The binder covers a patch of strands and neighbouring loops on a nuclear transport factor 2 family protein from Actinomycetota. The strands carry nonpolar side chains such as valine, isoleucine and alanine, along with some polar ones, and the loops include acidic aspartates and glutamates. The binder is a minibinder of 93 residues. All structures and binding effects described here are computed, and none has been measured.

Target sequence: MEEEIIASYIGFWDARFAANSGTPNPDDPALREVATGEQLETVINETRANLEQGLAFRPADDPANIQQVTVIEVDGDRAVVQECVVTDGVIVRRDSGQIVNDEVATHNVRGELLLVDGVWRVSLARLVQRWEGVAGCALAS

Starting binder sequence: SVFKPKYFLTVAEKYLDEEEKKLIREFKEKLSDEEFVKELVKRYQSYLDVELDVEKVEILNKKVEKGKRGGIVTKYEVKIGDDELVLYVVQKR

A model of the two together, with the target as the first chain:
């Protein structure tokens, strides 16, 4: 159960990255499979904005590959996770490949998931704390 | 029982200056895993705004993986007294 929740949470961020790569696609059906509620609206709006602004995501050349997710609470069809992640993805202009943002940061994120039709989906992701560069997180117990 | 870390630390060589990178490589080359983890926690615990009793470090698990786009990621699952910590060390070969 906790492994499923963690996999679903990570899967949301992977799907978000994919939807915003190349030509951002706010209608990507994968987004509805991984997100619901407020977070689904947020990721669709973000993806639409990237499309309209001519922006796209691409991976860093030497990605840190650091993402740690811990389940804090499971209560029936609801779950809360805490994430510590080094974010090093790159935002580029689609027409030129020009880098718009290559900032590296460490984020402490609180995630909420709902079990919808037997599938855990991310309903909220809230930034708790941010550090510039590579750092670490202390998670609330 | 389930490992539930309270602290996460990342040391990624890409983001260290050359002198610090050299120091970490020397630590890895010359120290046991336990001594290496103690030195890294001692040096980088300030990112967590805590002071851990590094002499109580106990390595519960070590996993070395290739990163998705190259490099080597070493994950240490660590117990320090009653607390549990994950240390990631990201290096180039």
């Amino acid at each position: 159960m906790e492994e499923e929740i963690i996999a679903s949470y990570i899967g949301f961020w992977d799907a978000r990255f994919a939807a915003n790569s190349g030509t951002p696609n706010p209608d990507d059906p994968a987004l509805r499979e991984v997100a619901t509620g407020e977070q689904l609206e947020t990721v669709i709006n973000e993806t639409r904005a990237n499309l309209e602004q001519g922006l796209a995501f691409r991976p860093a050349d030497d990605p840190a590959n650091i993402q740690q997710v811990t389940v804090i609470e499971v209560d029936g069809d609801r779950a809360v996770v805490q994430e510590c992640v080094v974010t090093d993805g790159v935002i580029v202009r689609r027409d030129s490949g020009q880098i718009v943002n290559d900032e590296v940061a460490t984020h402490n994120v609180r995630g909420e998931l709902l079990l919808v039709d037997g599938v855990w989906r991310v309903s909220l992701a809230r930034l708790v704390q941010r550090w510039e560069g590579v750092a670490g997180c202390a998670l609330a117990s | 029982s389930v490992f539930k870390p309270k602290y996460f630390l990342t040391v990624a060589e890409k983001y260290l200056d050359e002198e610090e990178k050299k120091l970490i490589r020397e630590f890895k080359e010359k120290l046991s895993d336990e001594e290496f983890v103690k030195e890294l926690v001692k040096r980088y615990q300030s990112y967590l705004d805590v002071e851990l009793d590094v002499e109580k470090v106990e390595i519960l698990n070590k996993k070395v993986e290739k990163g998705k786009r190259g490099g080597i990621v070493t994950k240490y699952e660590v117990k320090i007294g009653d607390d549990e910590l994950v240390l990631y060390v990201v290096q180039k070969r």

Each candidate makes one or two swaps in the binder and is compared with the parent, the best design up to that point. The starting design is the first parent, and its position on the target cannot be predicted with confidence.

The first candidate changes lysine 6 to phenylalanine and phenylalanine 8 to arginine, and it ranks worse. A loop loses a positive charge while the binder's first strand gains one. Neither parent nor candidate has a dependable placement, so contacts cannot explain the result, and the two swaps cannot be judged separately.

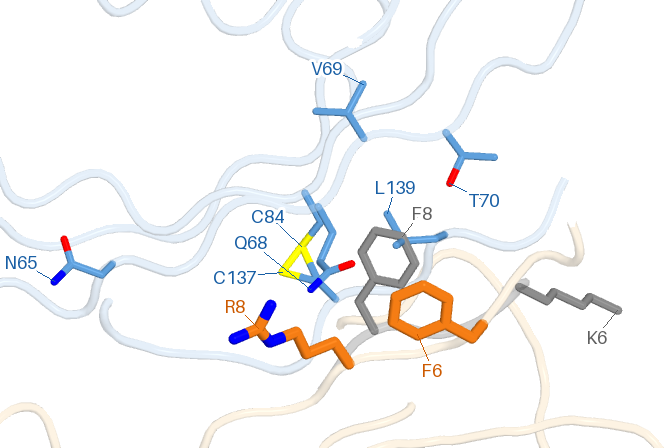
Lysine 6 to phenylalanine and phenylalanine 8 to arginine near target Gln68, Cys137 and Leu139, with old side chains gray, new ones orange and target residues blue. Dashes in these pictures mark polar contacts in a single prediction; some don't hold up in repeat predictions, and the text doesn't count them.

Swapping phenylalanine 8 to glycine gives a candidate that is predicted to bind more weakly. Its placement is still uncertain. Glycine has no side chain and tends to destabilize strands, which is one possible cause.

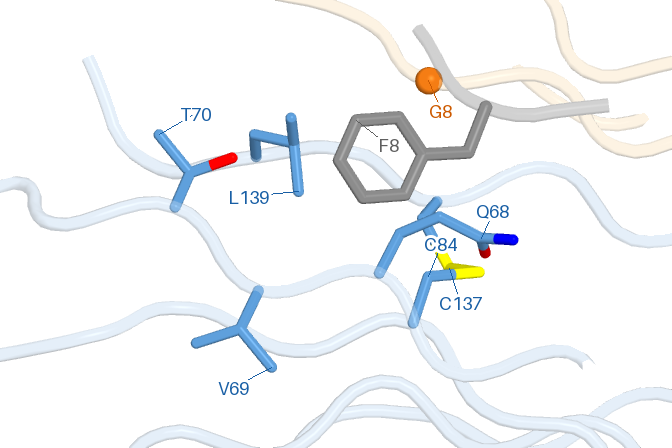
Phenylalanine 8 to glycine, with target Gln68, Cys84, Cys137 and Leu139.

Valine 90 to isoleucine, in the binder's fourth strand, ranks worse. The swap adds just one carbon to a branched side chain, and with no reliable model of either complex, the reason stays unknown.

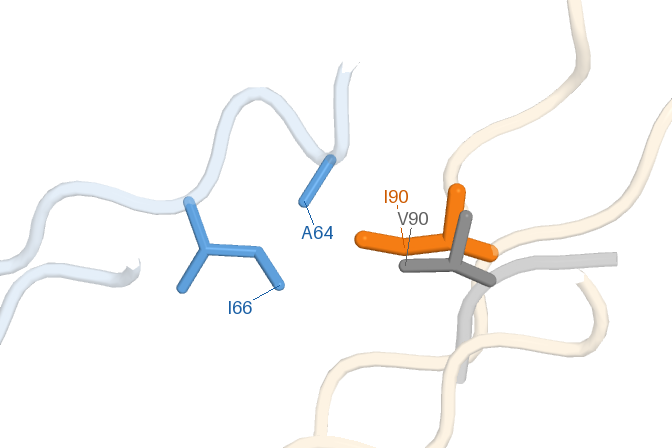
Valine 90 to isoleucine, with target Ala64 and Ile66.

With lysine 14 to phenylalanine, the design is predicted to bind more tightly and becomes the parent. It now has a credible position on the target, with the new ring, in a binder loop, resting against target Asp62. Lysine might seem the natural partner for an aspartate, but a rigid ring offers a broad surface for contact, which may help the binder settle.

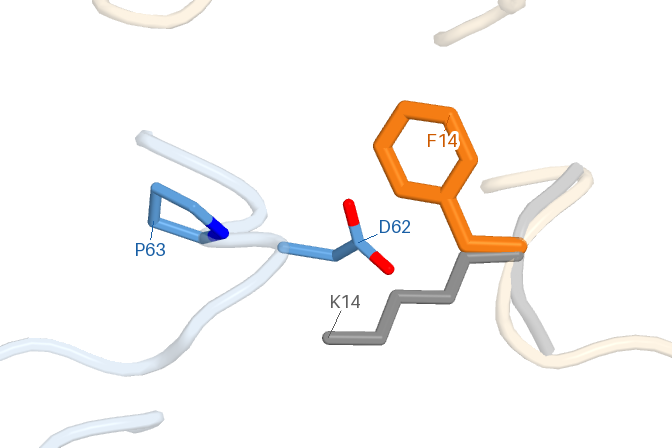
Lysine 14 to phenylalanine, with target Asp62 and Pro63.

Arginine 69 to glutamate ranks far worse. In the parent, this loop arginine hydrogen-bonds to the backbone of target Ala60 and Asp61 and lies against Pro63. The candidate can no longer be placed reliably. Glutamate cannot donate those bonds, and its negative charge is probably unwelcome beside the target's Asp61 and Asp62.

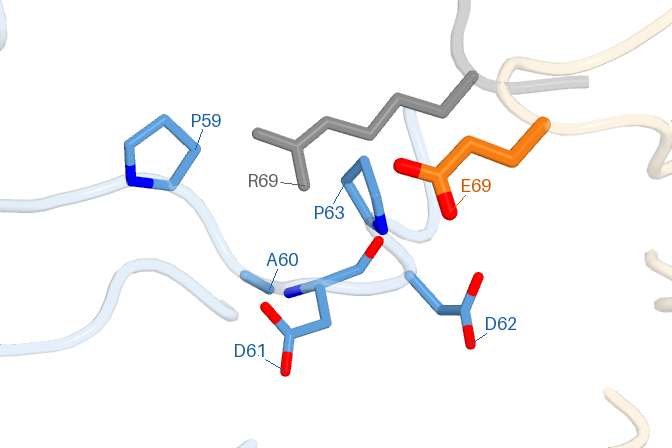
Arginine 69 to glutamate, with target Ala60, Asp61, Asp62 and Pro63.

Changing tyrosine 88 to glutamate is expected to make a weaker binder. From the fourth strand, the tyrosine touches target Ile66 and Gln68 and forms a hydrogen bond with the latter. With glutamate, the binding arrangement becomes uncertain. A charged group is likely a poor substitute for a ring that can cover an isoleucine.

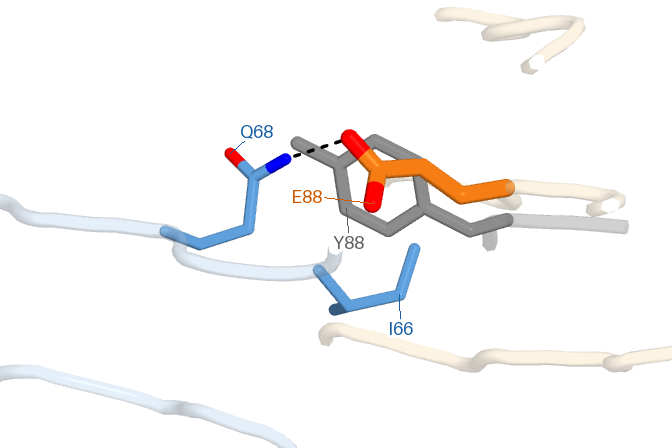
Tyrosine 88 to glutamate, with target Ile66 and Gln68.

Valine 11 to phenylalanine, in the first strand, is predicted to weaken binding. The valine has no consistent contact with the target, yet the candidate loses its well-defined placement. Lost contacts at this position do not account for that, though the ring may be too bulky.

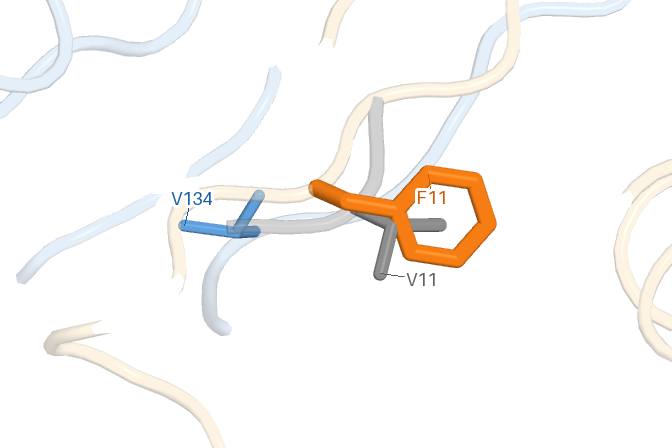
Valine 11 to phenylalanine, with target Val134.

The candidate with tyrosine 7 to aspartate ranks far worse. The parent's tyrosine leans on target Ala138, whereas the candidate finds no trustworthy fit. Aspartate has little nonpolar surface and is a poor strand former, so the cost may lie in the binder's first strand as well as in the contact.

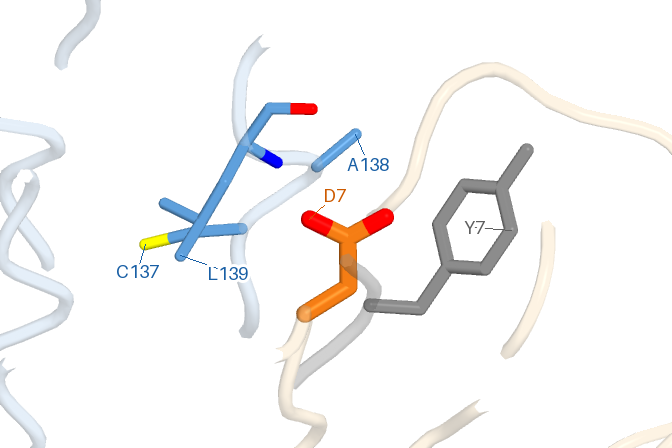
Tyrosine 7 to aspartate, with the candidate overlaid on the parent's position beside target Cys137, Ala138 and Leu139.

Pairing phenylalanine 8 to arginine with lysine 68 to glutamate is predicted to bind far more weakly. In the parent, binder Phe8 meets target Gln68, Cys84 and Leu139, and its backbone hydrogen-bonds to that of Cys137. Binder Lys68, in a loop, touches target Asn65. The candidate has no dependable placement. A charge on a largely nonpolar patch could be responsible, as could an acid near the target's acidic loop.

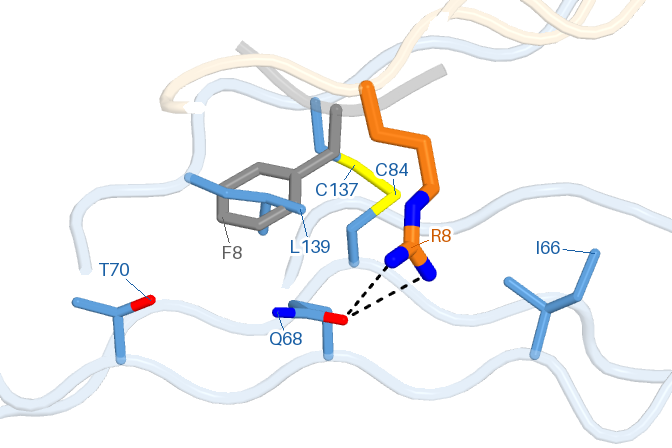
Phenylalanine 8 to arginine, one of the two swaps, with target Gln68, Cys84, Cys137 and Leu139.

Leucine 9 to serine ranks far worse. The leucine only grazes target Ala135 and Gly136, which hardly explains why the candidate's placement becomes uncertain. It may instead support the binder's own fold and keep the first strand in shape.

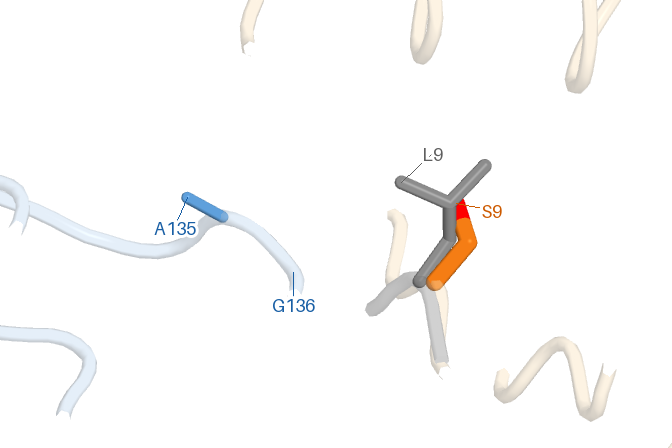
Leucine 9 to serine, with the candidate overlaid on the parent's position near target Ala135 and Gly136.

Alanine 12 to isoleucine is expected to give a far stronger binder, and this candidate becomes the parent. The alanine touched target Val134. The isoleucine reaches target Val104, Ala105 and Gly133, and forms a backbone hydrogen bond with Gly133. Its branched, nonpolar side chain suits a strand and plausibly fills space that alanine left empty.

The binder also moves on the target. Its Phe8 gains contact with target Ile66, its Phe14 now meets target Val104, and its Thr10 hydrogen-bonds to target Thr106. In exchange, Thr10 leaves target Val86 and Val134, and binder Tyr7 leaves target Ala138. One swap can thus rearrange contacts along a whole strand.

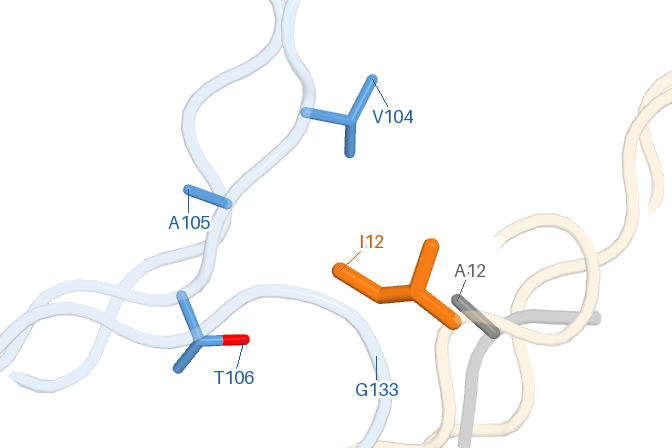
Alanine 12 to isoleucine, with the old binder overlaid on the new position beside target Val104, Ala105, Thr106 and Gly133.

A candidate combining isoleucine 12 to leucine and tyrosine 88 to leucine ranks worse. Binder Leu12 touches target Ala64 and Val134 instead of the isoleucine's partners, and the backbone bond to Gly133 is gone. Binder Leu88 does not keep the tyrosine's contact with target Ile66. As the binder repositions, its Lys4 gains a salt bridge to target Glu2, but its Phe14 and Tyr15 lose their interactions with target Val104. Either swap could be the cause, and the new salt bridge does not appear to compensate.

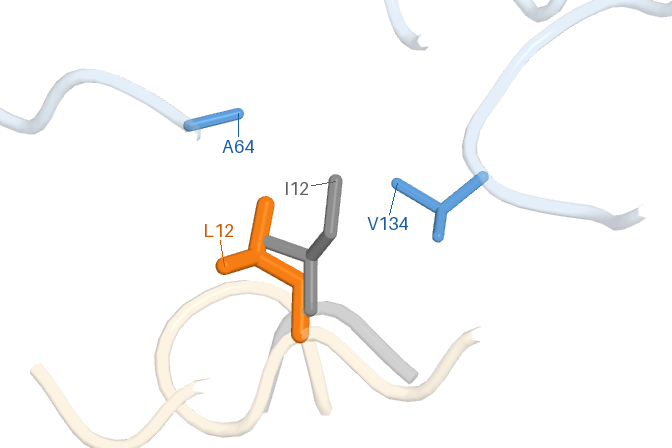
Isoleucine 12 to leucine, one of the two swaps, with the old binder overlaid on the new position near target Ala64 and Val134.

Valine 73 to tyrosine, in the third strand, is predicted to bind more weakly. The valine sits against target Ala64 and Ile66. The tyrosine keeps Ala64 and extends to Asp62 and Pro63, hydrogen-bonding to the Asp62 backbone, but gives up Ile66. A compact nonpolar fit seems to be worth more here than the added bond.

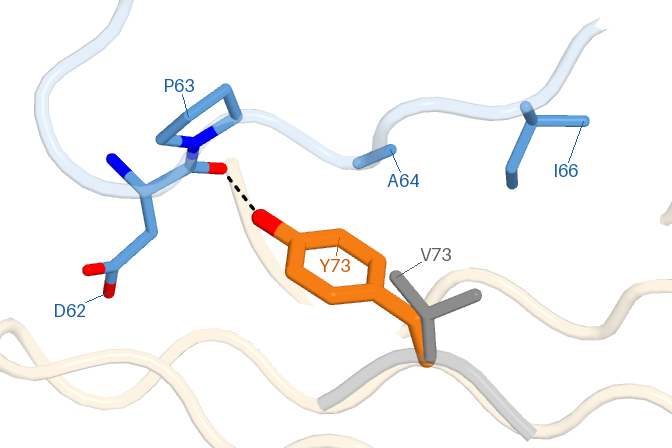
Valine 73 to tyrosine, with target Asp62, Pro63, Ala64 and Ile66.

Valine 73 to alanine ranks worse. The shorter side chain has no lasting contact with the target. Binder Phe8, Lys75 and Val86 pick up contacts, while binder Tyr47 loses target Ala135 and binder Arg69 no longer rests against target Asp62. With both a larger and a smaller residue falling behind, valine looks well sized for this spot.

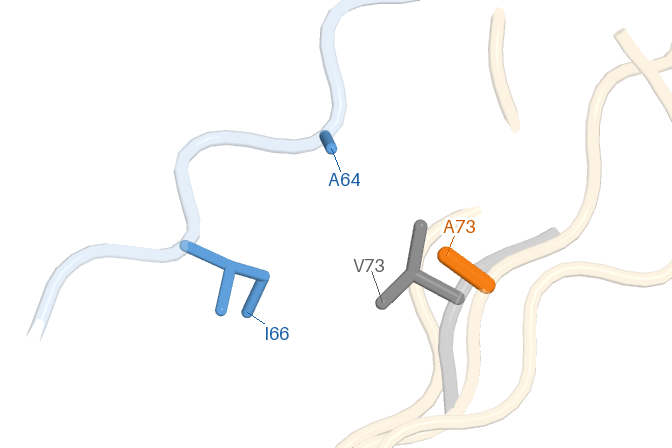
Valine 73 to alanine, with target Ala64 and Ile66.

Proline 5 to asparagine is expected to yield a much weaker binder. The proline, in the loop before the first strand, just brushes target Gln68 and Leu139. The asparagine makes no persistent contact, and binder Tyr7 regains target Ala138. These small changes do not explain so large a drop, but proline's rigidity may help organize the start of the strand.

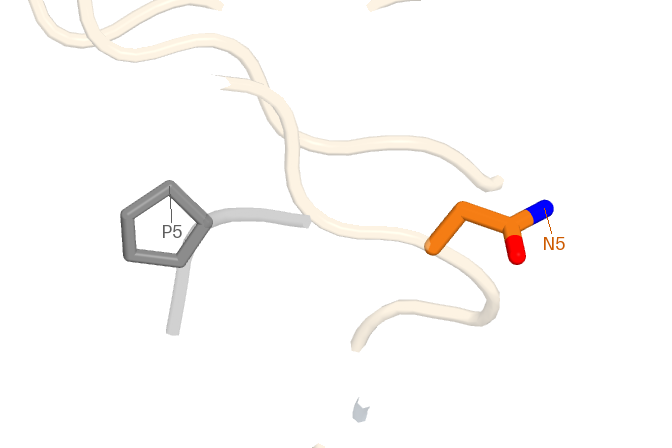
Proline 5 to asparagine, with the old binder overlaid on the new position and no target residue near enough to draw.

Together, phenylalanine 14 to alanine and tyrosine 47 to histidine rank far worse. Binder Ala14 touches target Asp62 in place of Val104. In the second helix, binder His47 keeps target Ala135 but loses the tyrosine's contact with Val134. Binder Ile12 also comes away from target Val104 and Ala105. Both swaps reduce the covering of target valines, a plausible cause, although their shares cannot be separated.

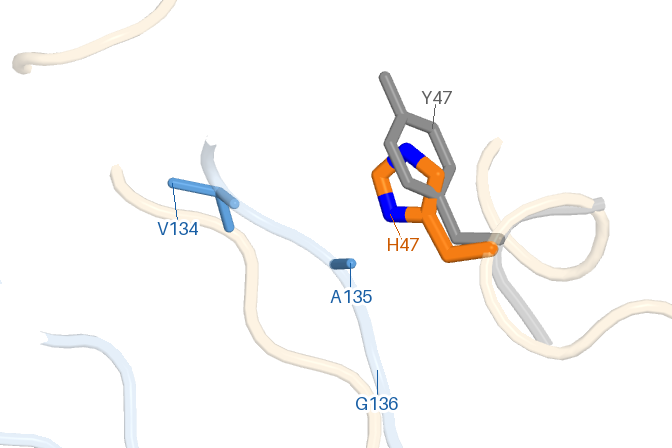
Tyrosine 47 to histidine, one of the two swaps, with the old binder overlaid on the new position beside target Val134, Ala135 and Gly136.

With phenylalanine 8 to tyrosine and tyrosine 47 to valine, predicted binding is far weaker. Binder Tyr8 retains target Gln68, Leu139 and the backbone bond to Cys137, but loses Ile66 and Cys84. Binder Val47, like the histidine, reaches target Ala135 and not Val134. Binder Ile12 trades target Val104 and Ala105 for Val86, and the bond from binder Thr10 to target Thr106 disappears. Both candidates lacking Tyr47 fall steeply, which suggests that it matters, but each carries another swap.

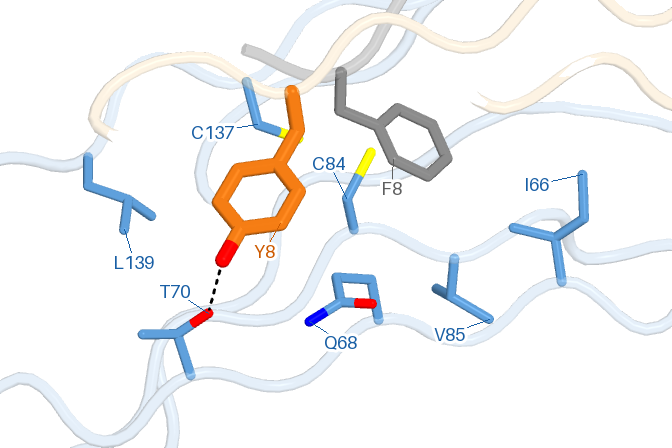
Phenylalanine 8 to tyrosine, one of the two swaps, with target Ile66, Gln68, Cys84, Cys137 and Leu139.

Phenylalanine 8 to serine ranks about the same, and the parent is kept. Serine gives up the ring's contacts with target Ile66 and Cys84, but hydrogen-bonds to Gln68, still touches Leu139 and preserves the backbone bond to Cys137. Elsewhere, binder Val11 gains target Val134, binder Tyr15 loses target Gly133, and binder Thr10 loses its bond to target Thr106. In this parent the ring is apparently dispensable, perhaps because the backbone pairing survives and the new hydrogen bond offsets the lost surface.

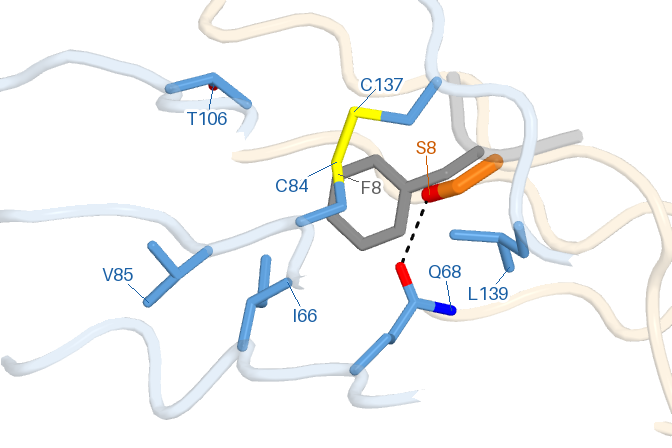
Phenylalanine 8 to serine, with target Ile66, Gln68, Cys84, Cys137 and Leu139.

Threonine 10 to isoleucine, together with arginine 69 to lysine, is predicted to bind more tightly, and both swaps are carried forward. Binder Ile10 exchanges the threonine's hydrogen bond to target Thr106 for nonpolar contact with Val86, keeping the backbone bond to Ala135. Binder Lys69, like the arginine, is positive, lies against target Asp61 and Asp62, and bonds through its backbone to Asp62.

Nearby, binder Tyr7 gains target Ala138, binder Val11 gains target Val134, and binder Ile12 trades target Ala105 for Val86. Binder Phe8 lets go of target Ile66 and Cys84. Better covering of target Val86 is an attractive explanation, but neither swap was tried alone.

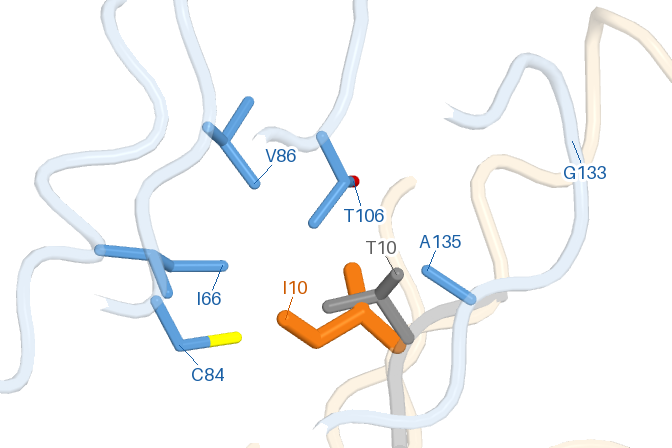
Threonine 10 to isoleucine, one of the two swaps, with target Val86, Thr106, Gly133 and Ala135.

This candidate is the best design overall. It ranks far better than the start and has a confidently predicted interface. It carries lysine 14 to phenylalanine, alanine 12 to isoleucine, threonine 10 to isoleucine and arginine 69 to lysine.

Final binder sequence: SVFKPKYFLIVIEFYLDEEEKKLIREFKEKLSDEEFVKELVKRYQSYLDVELDVEKVEILNKKVEKGKKGGIVTKYEVKIGDDELVLYVVQKR

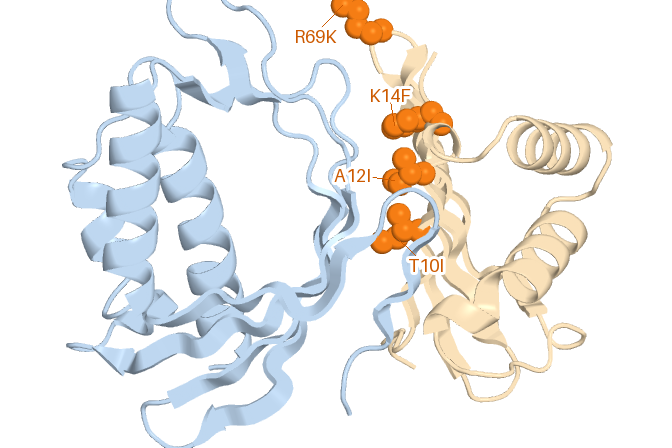
The final complex, with the target pale blue, the binder pale orange and the side chains that differ from the start as orange spheres.

The predictions favor a binder that lays a strand along the target's, with the backbones of binder residues 6, 8, 10 and 12 bonding to those of target Leu139, Cys137, Ala135 and Gly133. Branched nonpolar side chains cover target Val86 and Val104, with the clearest support for isoleucine at binder position 12 and shared support for isoleucine at 10. An aromatic ring is favored at 14, where it joins binder Tyr15 against target Val104. Position 8 can take phenylalanine or, in the one parent tested, serine.

Around that strand, the favored design keeps binder Tyr47 over target Trp131, Val134 and Ala135, with binder Tyr44 and Leu48 resting on the same target strand. It also keeps a compact valine at 73 beside target Ala64, and tyrosine at 88 against target Ile66 and Gln68. Binder residues 68 to 71 offer their backbone to target Asp62, with a positive side chain at 69.

The predictions argue against acids at binder positions 7, 69 and 88, glycine at 8, a bulky ring at 11 or 73, alanine at 73 and isoleucine at 90. They also favor leaving binder Pro5 and Leu9 in place, since replacing either carries a large predicted cost despite how little each touches the target.